# Tuning a nanobody against a MarR-type protein

A glutamate stands out on a helix face otherwise rich in methionine, alanine and isoleucine. It belongs to our target, an HTH marR-type domain-containing protein from Geobacteraceae. Every structure and outcome we discuss is a computed prediction, untested by experiment.

Here is the target: MEILHSGNMNDTIKKNIDAKTERQARELMLRMARIIESIIIPGKHPLPDLAVTPREINVMLLLGDKGETTMTELAAAIDAPLSTVTRIADKLERKGLILRSRSDRDRRIVVVAASEKGQMLHNSMREHQLAVSHKMLELLGHDEREVFLGLMAKMANGLGEVNR

And here is our starting nanobody: QVQLQESGGGLVQPGGSLRLSCTASESSFSIFSVGWYRQISGKERELVARIYLWFGVTDYSDSVKGRFTITRDNTKNTVYLQMNSLKRGDTAVYYCNAIFAVGLIAAKIWGQGTQVTVSS

We number each chain sequentially, without an antibody scheme. The glutamate is target E37, which begins with a hydrogen bond to binder Y52 and a salt bridge to binder R50, both in CDR2. CDR3 spreads across target I40, P54, I57, M125 and Q129. Each round mutates the best design so far, which we call the reference.

Round 1. We begin with F55->H in CDR2 and L104->I in CDR3. Predicted target engagement is greatly reduced. In the reference, F55 rests on target M29 and L104 on target Q129, but the variant has no reliable placement. Polar histidine may suit methionine poorly, though either mutation could be responsible. We keep neither.

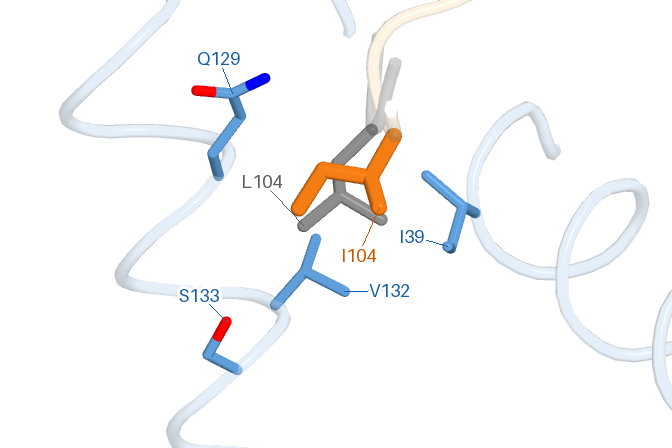
L104->I is shown with the old side chain in gray, the new in orange, and target I39, Q129, V132 and S133 in blue. The close-ups each come from a single predicted structure, whose polar contacts are dashed; the discussion ignores those that don't recur across predictions.

Round 2. What F55->W and the CDR3 mutation G103->Y do to predicted binding is leave it about as it is. W55 gives up target M29 and only grazes M32. Position 103, formerly brushing target I36, gains a backbone hydrogen bond to Q129, while binder L104 loses its packing there. Gains and losses plausibly cancel, and the reference stands.

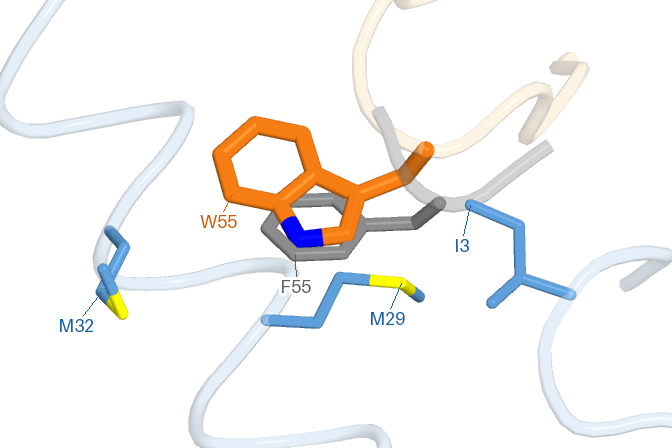
F55->W is shown with target I3, M29 and M32.

Round 3. For F32->L in CDR1 with F55->P, the prediction is weaker binding. F32 normally lies against target A33 and I36, and F55 against M29. The variant's pose is uncertain, so we can only infer that removing these rings leaves the helix less well covered. Both are dropped.

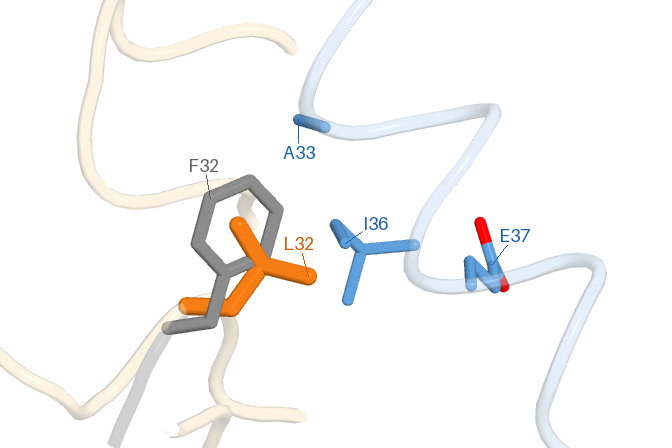
F32->L is shown with target A33, I36 and E37.

Round 4. The effect of S33->H in CDR1 and V102->D in CDR3 on modelled engagement is a large reduction. S33 only skims target E37, whereas V102 nestles against target P54, I57 and N58. No dependable pose emerges, but burying a charge in that largely nonpolar spot is probably costly. The reference stays.

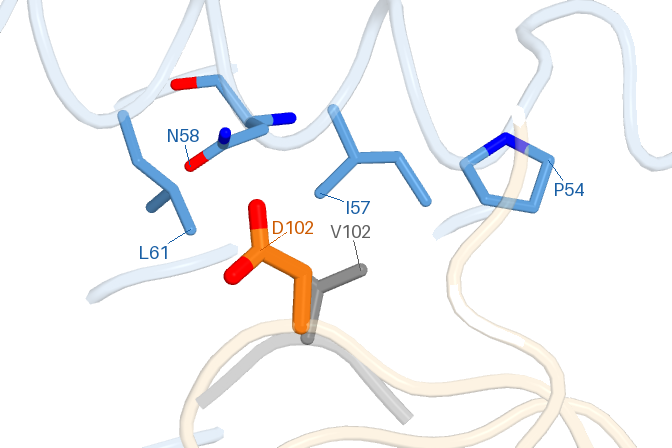
V102->D, laid onto the earlier design's pose, is shown with target P54, I57, N58 and L61.

Round 5. What Y52->R, V57->I and F100->H are predicted to do is weaken binding. In the reference, Y52 lies on target A33 and hydrogen-bonds to E37, V57 grazes target M29, and F100 covers target P54. Arginine near glutamate sounds attractive, yet it may not replace a ring's packing. Without a trustworthy pose we cannot tell, and we keep none.

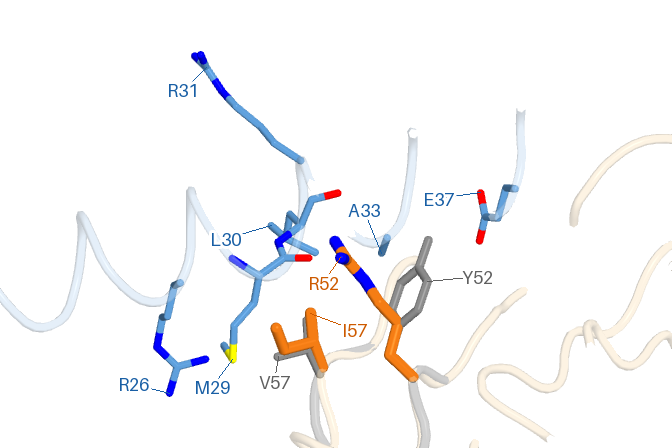
Y52->R and V57->I, laid onto the earlier design's pose, are shown with target M29, L30, A33 and E37.

Round 6. For D59->G, alone in CDR2, the call is improved predicted binding. The aspartate has no steady contact, and glycine merely brushes target I3 and L4. But the pose shifts: binder F100 reaches target I57, and binder A106 forms a backbone-to-backbone hydrogen bond with target I41, while R50 loses its salt bridge. The benefit therefore seems indirect. This becomes the reference.

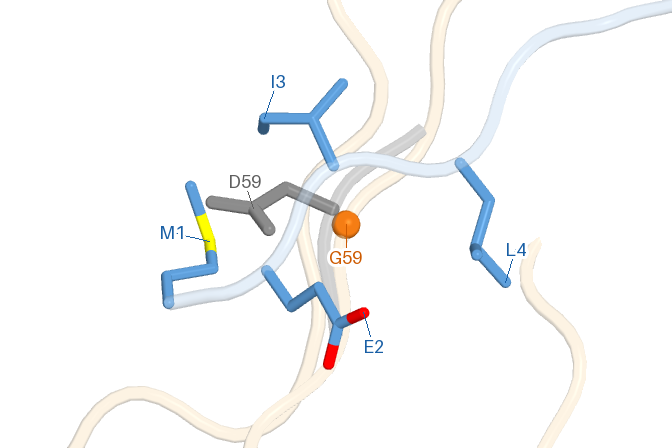
D59->G is shown with target M1, E2, I3 and L4.

Round 7. With S30->T, G59->T and I105->F, computed engagement falls sharply. Beforehand, S30 touches target P54 and I105 sits against target M125 and Q129; afterwards, the binder cannot be placed with confidence. A rigid ring may crowd position 105, or threonine may undo what glycine allows. We discard all three.

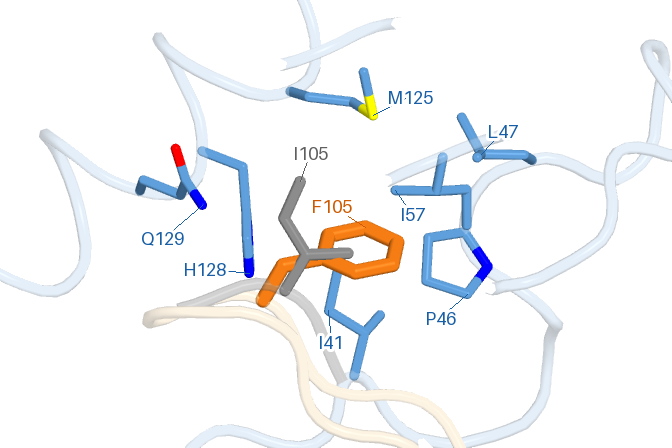
I105->F is shown with target L47, M125, H128 and Q129.

Round 8. What A107->W in CDR3 does to predicted binding is strengthen it. Alanine scarcely reaches target I40, but tryptophan spreads over target L47, V52, T53, P54 and I57. Binder V2 also gains a backbone hydrogen bond with target A51, though binder F100 leaves I57. The broad indole appears to fill unused hydrophobic space, and we carry it forward.

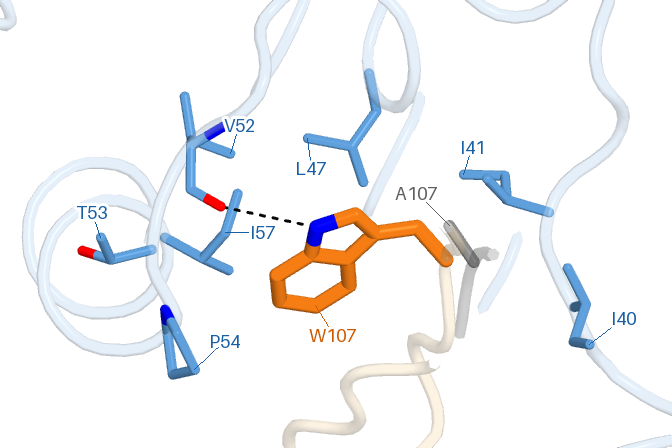
A107->W is shown with target L47, V52, T53, P54 and I57.

Round 9. For F100->V, I105->Y and A106->W, all in CDR3, the prediction is much weaker binding. In the reference, F100 meets target P54, I105 meets L61, M125 and Q129, and A106 tucks against I39 and I40 while bonding to I41. The variant finds no convincing pose. Perhaps the bulky newcomers keep the loop from seating. None is retained.

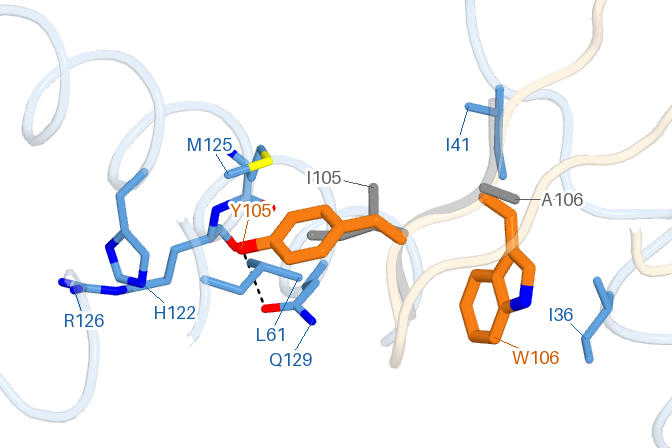
I105->Y and A106->W are shown with target I36, I41, L61, M125 and Q129.

Round 10. The effect of V57->M and I105->L on predicted engagement is an improvement. Where valine only grazes target M29 and L30, the longer methionine packs against both, and against I3. L105 keeps target M125 and Q129 and trades L61 for L47. Added reach or a better aliphatic shape could explain it, and both mutations join the reference.

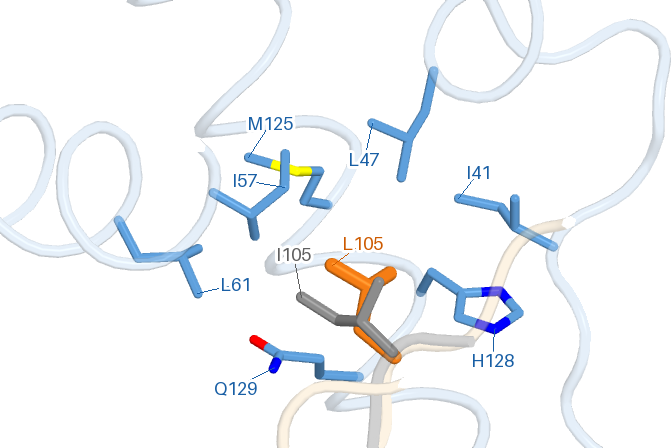
I105->L is shown with target L47, L61, M125 and Q129.

Round 11. What Y52->E and F55->L do to modelled binding is weaken it greatly. Position 52 loses all steady contact, including its hydrogen bond to target E37, which probably repels the new glutamate. L55 holds target M29 but gives up M32 and A33. We keep the aromatics.

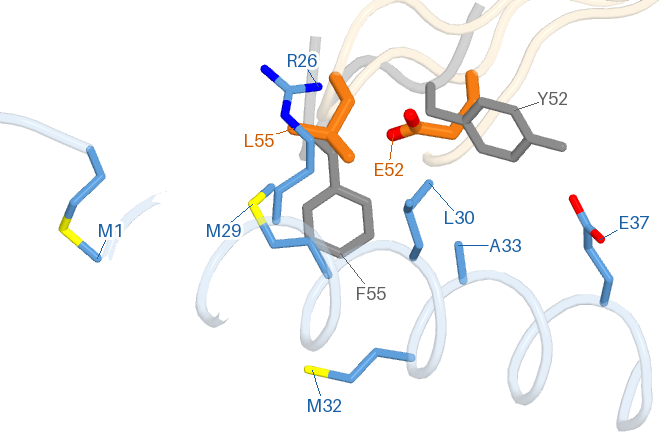
Y52->E and F55->L are shown with target M29, M32, A33 and E37.

Round 12. For A101->V, V102->F and K108->E in CDR3, the call is stronger predicted binding. V101 settles on target I36, which alanine hardly reaches. Position 102 moves from target P54 to I57, N58 and L61, and position 108 touches target I40 with either charge. Fuller hydrophobic packing may outweigh some contacts lost elsewhere. All three go forward.

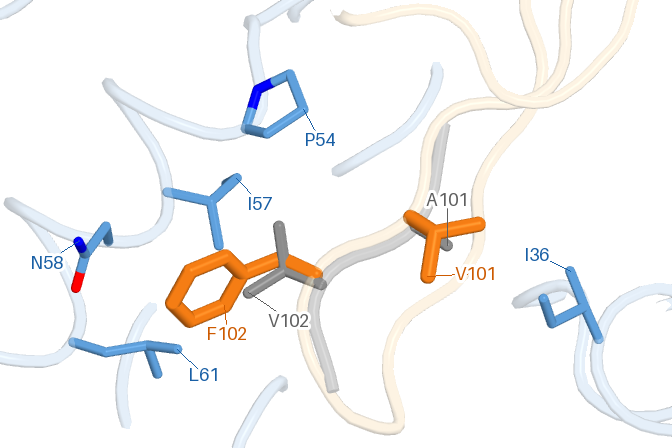
A101->V and V102->F are shown with target I36, P54, I57, N58 and L61.

Round 13. With S28->L in CDR1 and T58->V in CDR2, computed engagement improves. Neither position has a steady target contact before or after, so the contacts do not explain this. We adopt both.

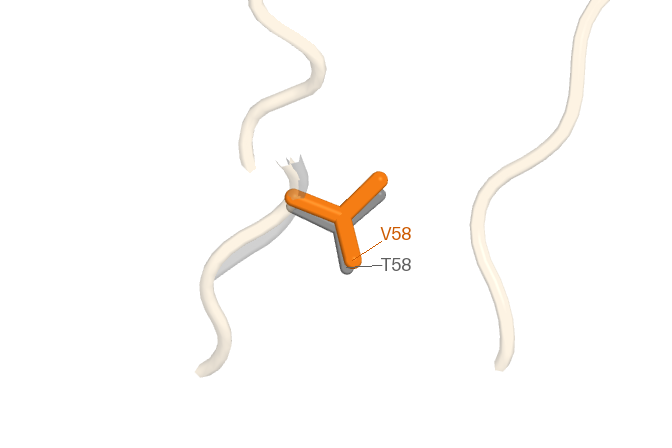
T58->V is shown, with no target residue close enough to draw.

Round 14. What W107->F does to expected binding is weaken it severely. Tryptophan covers target L47, P48, V52, P54 and I57 and hydrogen-bonds to the V52 backbone. Phenylalanine retains only I57, and binder V2 loses its backbone bond with target A51. This lone mutation suggests that the site favors the indole's breadth and its NH donor. W107 stays.

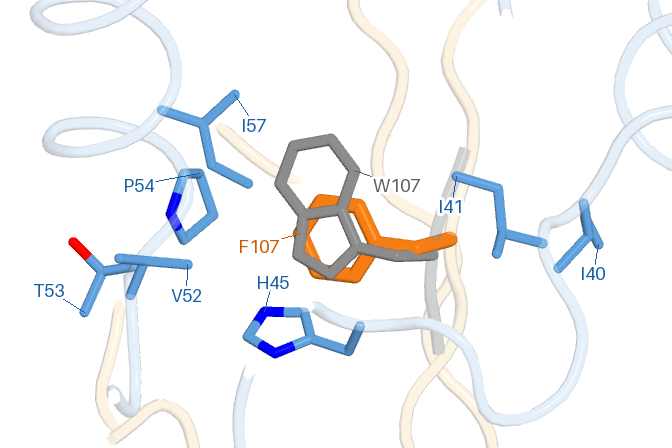
W107->F is shown with target V52, T53, P54 and I57.

Round 15. For F102->W with A106->V, the prediction is far weaker binding. W102 exchanges target L61 for P54. V106 still touches target I39 and I40, but its backbone bond to I41 gives way to one with H128, and binder V2 loses its hold on target A51. The extra bulk may displace the loop, and we keep neither.

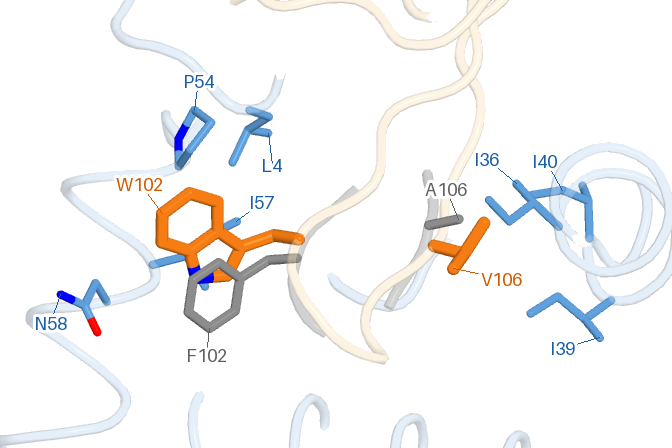
F102->W and A106->V are shown with target I39, I40, P54, I57 and N58.

Our best design is therefore the reference from round 13, carrying S28->L, V57->M, T58->V, D59->G, A101->V, V102->F, I105->L, A107->W and K108->E. It is predicted to bind far better than the start, with a confidently modelled interface.

Here is its sequence: QVQLQESGGGLVQPGGSLRLSCTASESLFSIFSVGWYRQISGKERELVARIYLWFGMVGYSDSVKGRFTITRDNTKNTVYLQMNSLKRGDTAVYYCNAIFVFGLLAWEIWGQGTQVTVSS

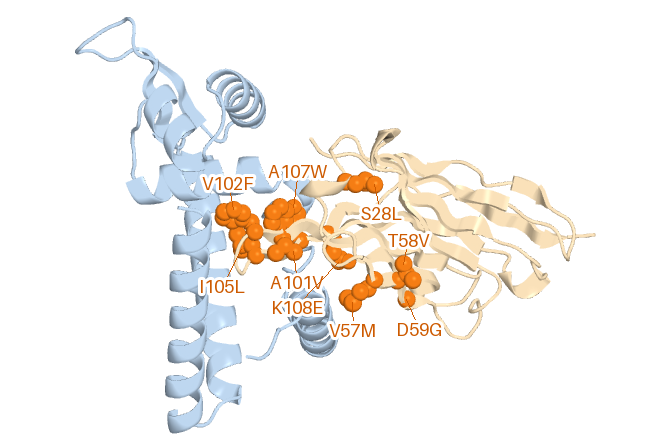
The whole final complex shows the target in pale blue and the binder in pale orange, with side chains that differ from the start as orange spheres.

So what does this target want? The predictions favor fitted hydrophobic packing, secured by hydrogen bonds to its backbone. The clearest evidence comes from lone mutations: tryptophan at binder position 107, against the target stretch from L47 to I57, and glycine at 59, which seems to permit a better pose.

The rest comes from combined mutations and is less certain. Along the target helix from M29 to E37, the predictions favor aromatics at binder positions 32, 52 and 55, with Y52 bonding to the glutamate, supported by methionine at 57 and valine at 101. Elsewhere in CDR3, they favor phenylalanine at 100 and 102, an aliphatic side chain at 105, and a small alanine at 106, whose backbone pairs with target I41. They argue against charge at 52 or 102, against shrinking 107, and against adding bulk indiscriminately, whether tryptophan at 102, rings at 105 or larger side chains at 106.